Engineer: This site on a MarR family transcriptional regulator from Bacilli mixes arginines and small polar side chains with a few greasy ones. How does a 79-residue minibinder satisfy the polar groups while still burying nonpolar surface?

The target is: MTDAVDCDIRQSLDRISSQMRRNYSESLRELNLYVGQDNLLYRLWMGDGVTQMQLCEHLKCEPPTVTNMVKSLEHNGFIYRKRDVQDARVMRIYLTEKGRQLEKPVDKKWREQQEKLLHSIPEEDRLILRNLIQQMEKNISGGNLC

The starting binder is: GLTKEDLDELLEILENYDKKEAIKKLKELLDRYLDEPESEEDEHRVSELYFTTEAIGPNATDDEYQWLKEIVEEFKEEQ

Predicted complex (target, then binder):
Amino acid sequence: MTDAVDCDIRQSLDRISSQMRRNYSESLRELNLYVGQDNLLYRLWMGDGVTQMQLCEHLKCEPPTVTNMVKSLEHNGFIYRKRDVQDARVMRIYLTEKGRQLEKPVDKKWREQQEKLLHSIPEEDRLILRNLIQQMEKNISGGNLC
Amino acid sequence: GLTKEDLDELLEILENYDKKEAIKKLKELLDRYLDEPESEEDEHRVSELYFTTEAIGPNATDDEYQWLKEIVEEFKEEQ
């Protein structure tokens, strides 16, 4: 019955989200990273020299959370902070060589998660799945009329 | 650092408060330890709990909440 299918879909999405987050946490421990920090590093690997405010906007995280991520990453030698050359009021965040070298190991762990998640799903069905999931994202993110 | 008594307190909060309030209390308690780790192992435990608590948030699913309890129990067992 359709109500049972709808409930199964919602419950499966919850379980997938939870299990993926746990798997990422286990994988990240091996690299001295904590959950959430991989997203911050991913943004920096696309182009460092950004402000903390830009990171907050991109990650959609509260400023205190981003501050704590930055402190932790700096402590472990993955990033550093430097005042902007043109405007000393602006603090910019840069990758160290050690932080740059994390991209391949983290990318490998992401790919392993993707391969596990999508195992035995043909490419044609993956394209359909992507479209359906993107519609679900629109439904819940665009449904709030303030 | 996180003592055995601190870990007992974290578990007590997780077991006796509703999920939203428990997450708030854990964040407040863990924030006090982030800047003053007593050892590399203590820094790891505080960071693991803090960032996991932040990631699951006040609207944690039952599975996410159980995951957080399991982390606390694991650290308690290590002591």

Analyst: Nothing here comes from an assay; the structures and every effect on binding are a model's predictions. At the start, binder helix 3 lies across the target's Y34 and V35 loop and the helix bearing T65, N68, M69, S72 and H75. Binder helix 4 faces target S18, R21, R22 and S25, while binder L34 and D35 meet target N68 and K71.

Engineer: Taking each mutant against the baseline, our best design so far, does E43Q with A55N make a better or a worse binder?

Analyst: A far worse one, by prediction. Binder E43 hydrogen-bonds to target H75, while A55 rests against target V35 and bonds to R21 through its backbone. Asparagine may be too large or polar beside the valine, but the mutant has no reliable docking to show it.

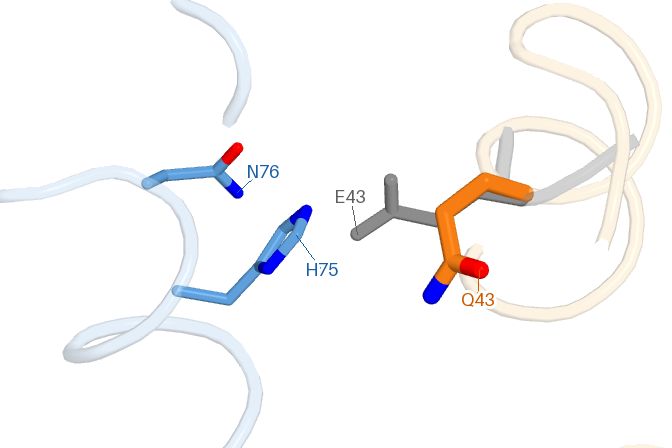
E43Q near target H75 and N76, laid onto the earlier pose, with the old side chain gray, the new one orange and target residues blue. Throughout, dashed lines are the polar contacts of just the one model drawn; the text follows the consensus of the predictions, so the two can differ.

Engineer: Is E43H with W67Q an improvement?

Analyst: No, it is predicted to be on par. H43 still touches target H75, and binder E40 takes over the hydrogen bond, perhaps compensating. W67 on helix 4 spans target R21, R22 and S25, whereas glutamine reaches only R22. The A55 backbone bond also goes. The baseline stays.

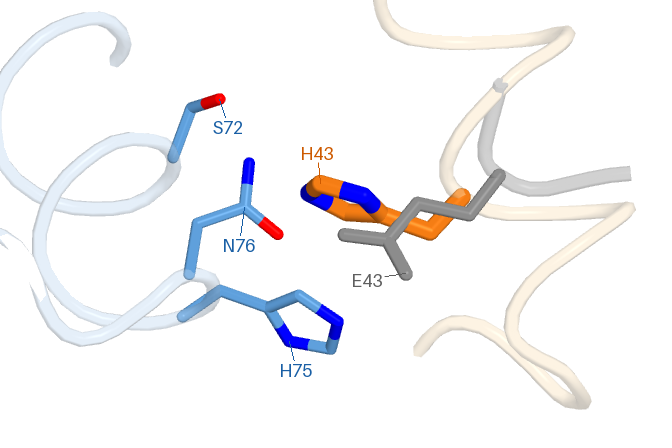
E43H with target S72, H75 and N76.

Engineer: Is E43R with F51N worse at binding?

Analyst: Yes, far worse in the model, which cannot place it with confidence. Binder F51 sits among target Y34, N68, M69 and S72, and a small amide probably cannot fill that space. Arginine also reverses the charge facing target H75, so either mutation could contribute.

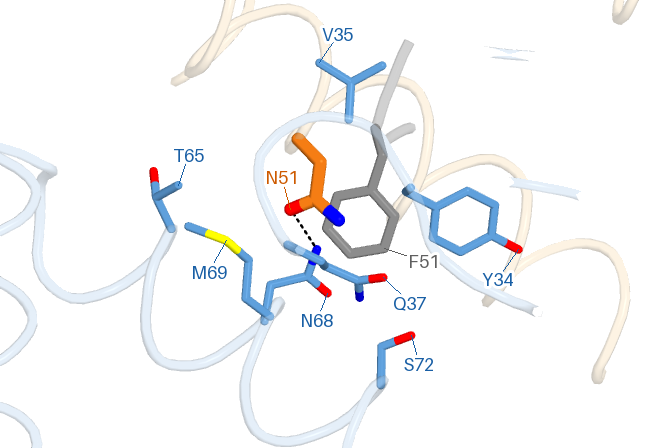
F51N with target Y34, V35, Q37, T65, N68, M69 and S72.

Engineer: Is T61R with E70K bad news?

Analyst: Yes, predicted binding suffers, and the docking is uncertain. In the baseline, binder loop residue T61 hydrogen-bonds to target S18, and E70 forms a salt bridge with target R22. Two new positive charges near an arginine-rich helix are plausibly repelled.

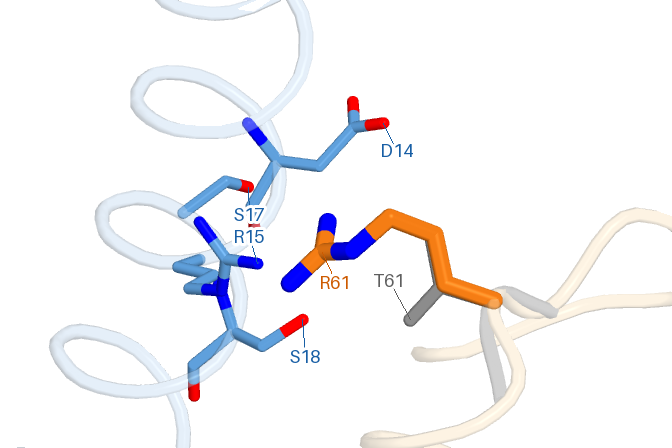
T61R laid onto the earlier pose, with target D14, R15, S17 and S18.

Engineer: Should S47N with T61N count as a downgrade?

Analyst: No, a predicted upgrade, and both mutations enter the baseline. N47 leans on target Y34 as the serine does, while N61 trades the bond to target S18 for one to the backbone of D14. Binder F51 loses touch with target S72. Asparagine's longer reach may help at either position.

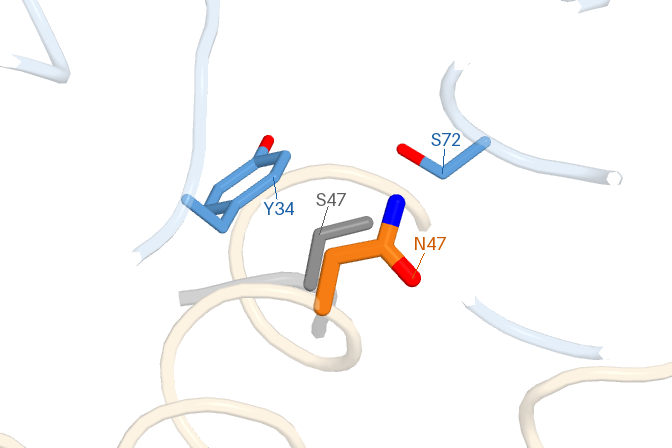
S47N with target Y34 and S72.

Engineer: True or false: E54K with N61T would favor binding.

Analyst: False; it is expected to disfavor binding strongly, with no trustworthy pose. Lysine reverses the charge at binder position 54, beside target T65, and threonine removes the amide that reaches the target's D14 backbone. Their effects cannot be separated here.

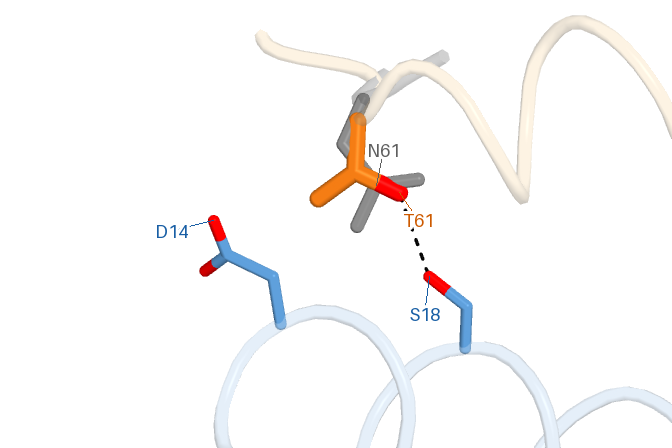
N61T with target D14 and S18.

Engineer: Does T52S with N61T give a better or a worse binder?

Analyst: A worse one, as modelled. T61 loses the target D14 bond and only brushes S18. Binder position 52 stays marginal, grazing target V35 and now S25. The A55 bond to target R21 and the E64 contact with target S18 also disappear. This suggests asparagine suits position 61, though T52S may share the blame.

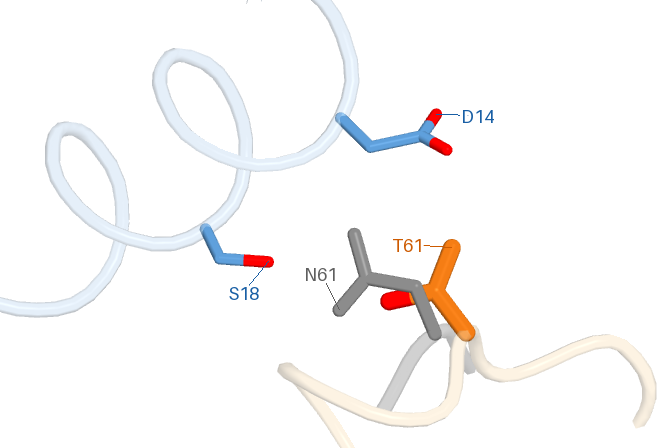
N61T beside target D14 and S18.

Engineer: Does E64D improve on the baseline?

Analyst: Yes, it is a predicted improvement and is carried forward. On helix 4, aspartate keeps the salt bridge to target R21 and turns a simple contact with S18 into a hydrogen bond. Binder N61 also gains bonds to target D14 and S18. The shorter acid seems to fit this polar cluster more closely.

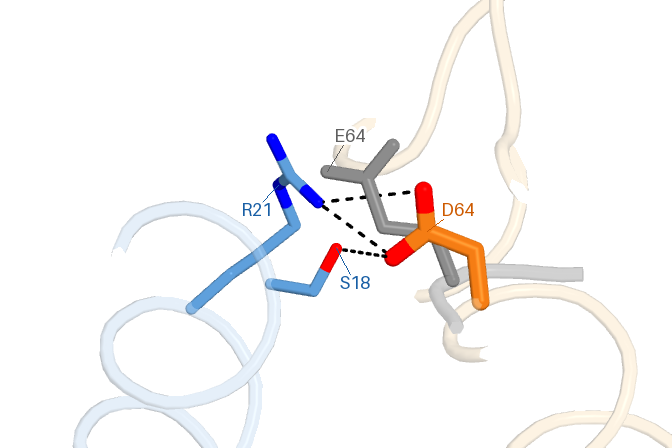
E64D with target S18 and R21.

Engineer: Is E54A worse at binding?

Analyst: No, the two are computed to be comparable, so E54 stays. Alanine gives up most of the contact with target T65, and binder N61 loses its added contacts with target D14, but binder K27 gains a salt bridge to target E62. The glutamate looks dispensable here.

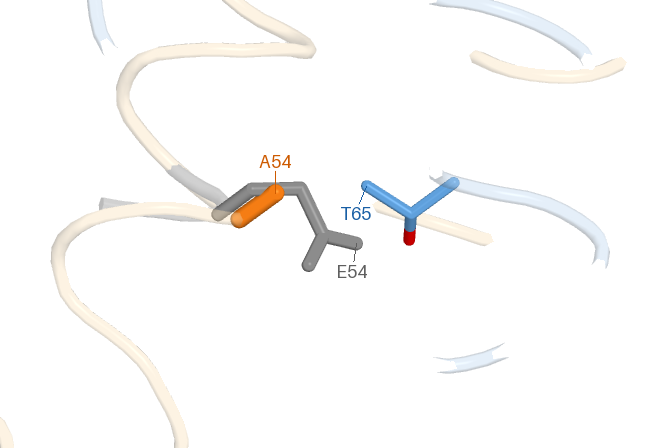
E54A with target T65.

Engineer: Is L14M with Y50F bad news?

Analyst: No, good news: predicted binding rises, and both join the baseline. F50 loses tyrosine's hydrogen bond to target N68 but lies against both T65 and N68, while binder D31 now bonds to N68. Binder N61 loses some contact with target D14. The ring may matter more than its hydroxyl, although position 14, with no steady target contact, could act through the fold.

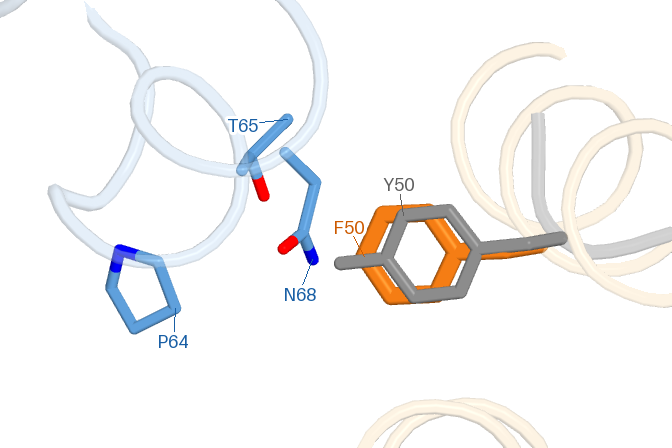
Y50F with target P64, T65 and N68.

Engineer: Is the mutant with E43N, E48Q and D63T a downgrade?

Analyst: No, the model calls it an upgrade, and all three are kept. N43 largely withdraws from target H75, which binder E40 bonds instead. Q48 swaps a salt bridge with target R29 for contact with Y34, and T63 settles against target S18, which aspartate only skims. Binder H44 and N47 gain bonds to target R29 and S72 respectively, while N61 loses the D14 backbone. The gain may come from this rearranged network, with no mutation isolated.

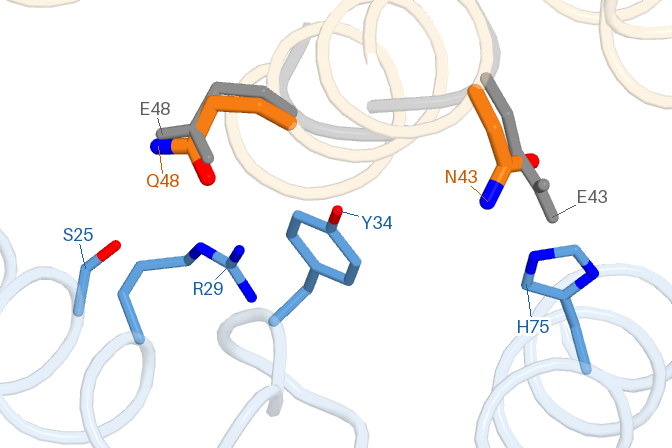
E48Q and E43N with target S25, R29, Y34 and H75.

Engineer: True or false: F50Q, A55W and W67E together would favor binding.

Analyst: False; predicted binding falls sharply, and no dependable pose emerges. The binder loses its rings against target T65 and N68 and along R21, R22 and S25. Tryptophan may also crowd target V35, where alanine fits.

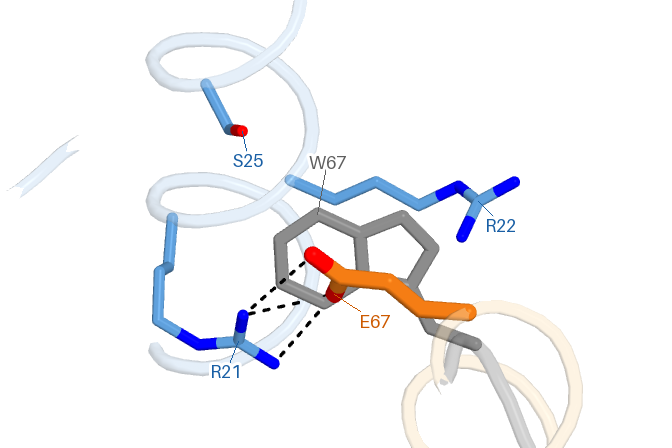
W67E with target R21, R22 and S25.

Engineer: Is the binder better or worse with F50T and W67E?

Analyst: Far worse, by prediction. T50 makes no lasting target contact. E67 gains a salt bridge to target R21 and still touches R22, but binder D31, D35 and N47 lose their links to target N68, K71 and S72. A new charge pair apparently cannot make up for losing both rings.

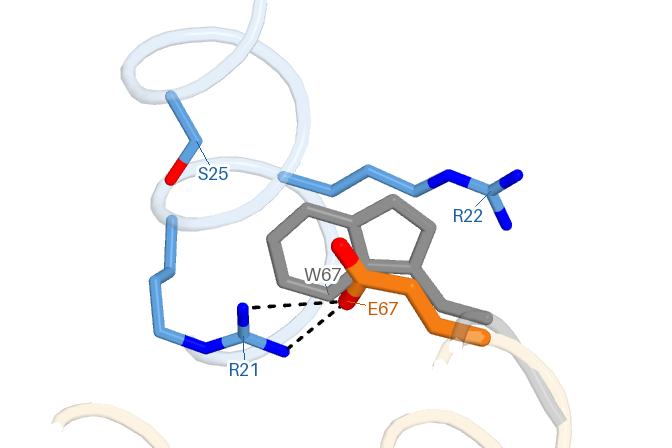
W67E beside target R21, R22 and S25.

Engineer: Is T52S with E54L an improvement?

Analyst: No, it is a large predicted step backward. L54 only grazes target T65, S52 remains at the fringe near target S25 and V35, and binder D64 gains contact with target S18. These small shifts do not explain the drop, especially as alanine is tolerated at 54.

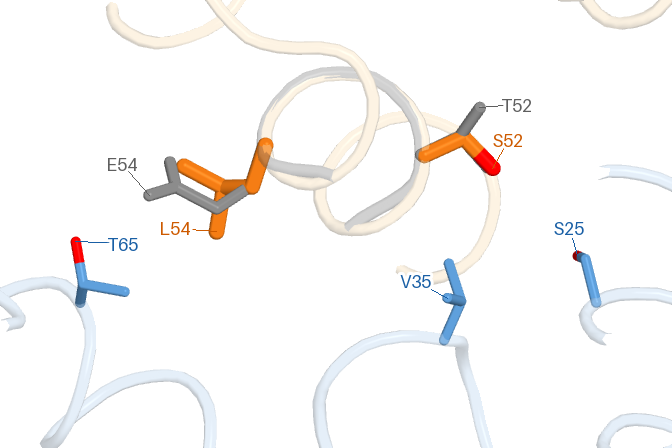
E54L and T52S with target S25, V35 and T65.

Engineer: Does D35Y with F51Y bind worse than the baseline?

Analyst: Yes, much worse in the prediction. Binder Y35 touches target K71 but cannot keep the salt bridge. Y51 reaches target Q37 and bonds to the backbone of N68 and M69, while losing its snug contact with N68 and S72. The hydroxyl may displace the ring, or the lost charge pair may be the cost.

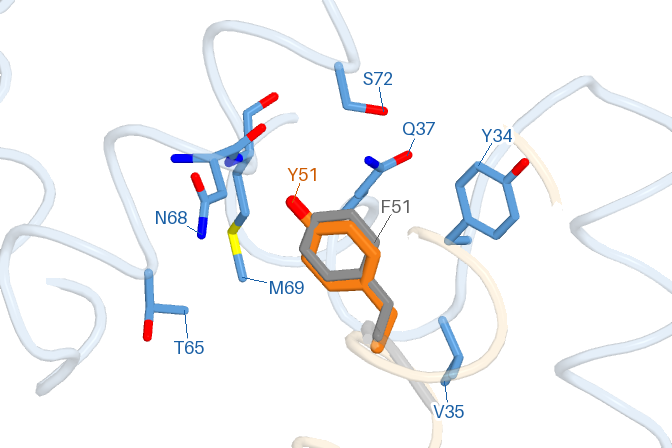
F51Y with target Y34, V35, Q37, T65, N68, M69 and S72.

Engineer: Is F51N with A55M bad news?

Analyst: Yes, modelled binding suffers heavily. N51 keeps only target Y34, abandoning N68, M69 and S72. M55 touches target R21 as well as V35, but that extra reach evidently does not rescue the mutant, and its bulk could itself hurt.

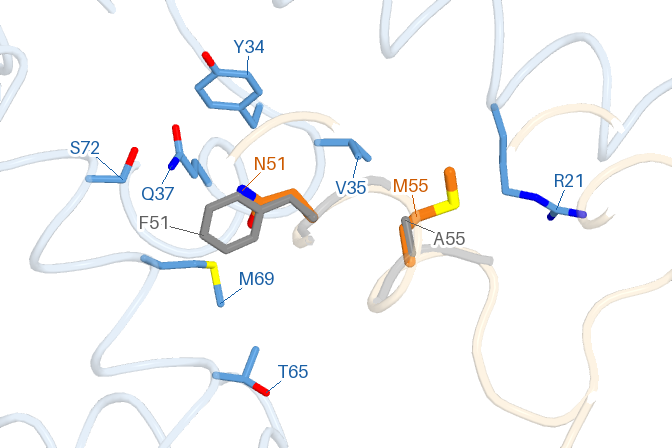
F51N and A55M with target R21, Y34, V35, Q37, T65, M69 and S72.

Engineer: Should we consider D31W with I56V a downgrade?

Analyst: Yes, a predicted downgrade. On helix 2, tryptophan gives up aspartate's hydrogen bond to target N68 and merely skirts E62, P64 and N68. Position 56 stays peripheral to target R21. Binder N47 loses target S72, while N61 regains the D14 backbone. The lost polar bonds are a plausible cause.

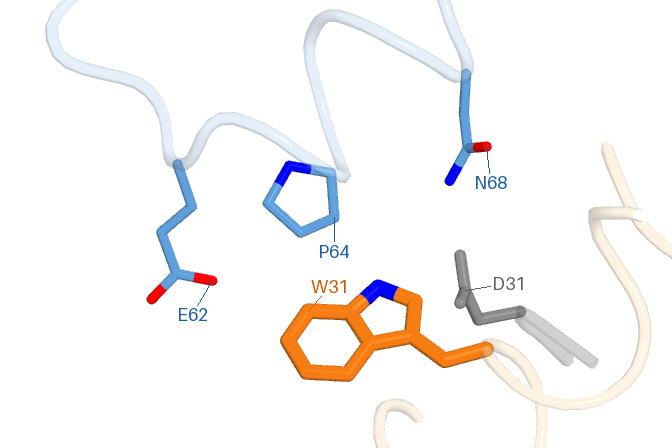
D31W with target E62, P64 and N68.

Engineer: True or false: D31N, T63N and W67F together would favor binding.

Analyst: False; they are computed to disfavor it strongly. N31 keeps the bond to target N68 and N63 still meets target S18, but F67 loses target R21, and binder E54 leaves target T65. Binder Q48 gains contacts with target S25 and R29. Since the W67Q mutant also loses R21 at no net cost, the contacts leave this drop unclear.

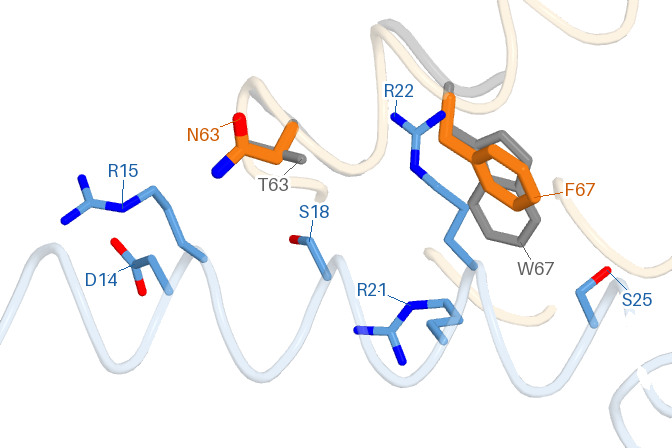
W67F and T63N with target D14, R15, S18, R21, R22 and S25.

Engineer: Does D35E with N47T make a better or a worse binder?

Analyst: A worse one, the model predicts. E35 keeps its charge yet loses the salt bridge to target K71, and T47 stays against target Y34 without bonding to S72. Both contacts seem to depend on side-chain length and shape.

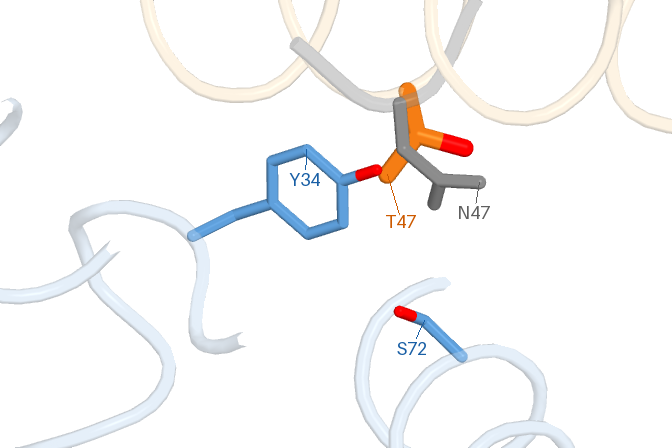
N47T with target Y34 and S72.

Engineer: Which design is best overall?

Analyst: The baseline carrying L14M, E43N, S47N, E48Q, Y50F, T61N, D63T and E64D. It is predicted to bind far better than the start, with a confidently modelled interface.

Its sequence is: GLTKEDLDELLEIMENYDKKEAIKKLKELLDRYLDEPESEEDNHRVNQLFFTTEAIGPNANDTDYQWLKEIVEEFKEEQ

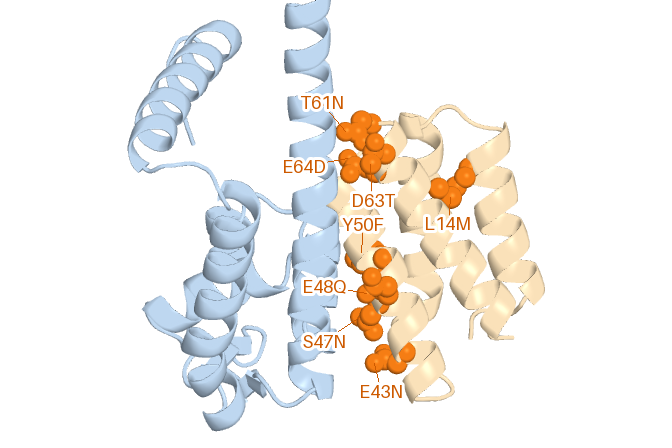
The final complex, with the target pale blue, the binder pale orange and side chains that differ from the start as orange spheres.

Engineer: What does this target want from a binder?

Analyst: The predictions favor a nonpolar center on binder helix 3: F51 among target Y34, N68, M69 and S72, F50 against T65 and N68, and a small A55 beside V35. Binder W67 covers target R21, R22 and S25, although glutamine is tolerated in one mutant.

Around that center, they favor polar groups of the proper reach. The clearest case is binder D64, linking target S18 and R21. Binder N61 also bonds to S18, D31 to N68 and N47 to S72, while D35 and E70 pair with target K71 and R22. Binder position 43 is more forgiving when E40 takes over target H75.

Most of these lessons rest on combined mutations, so they are inferences. The predictions disfavor mutants that replace the central phenylalanines with polar residues, enlarge position 55, break the charge pair with target K71, or bring positive charge toward the target's arginines.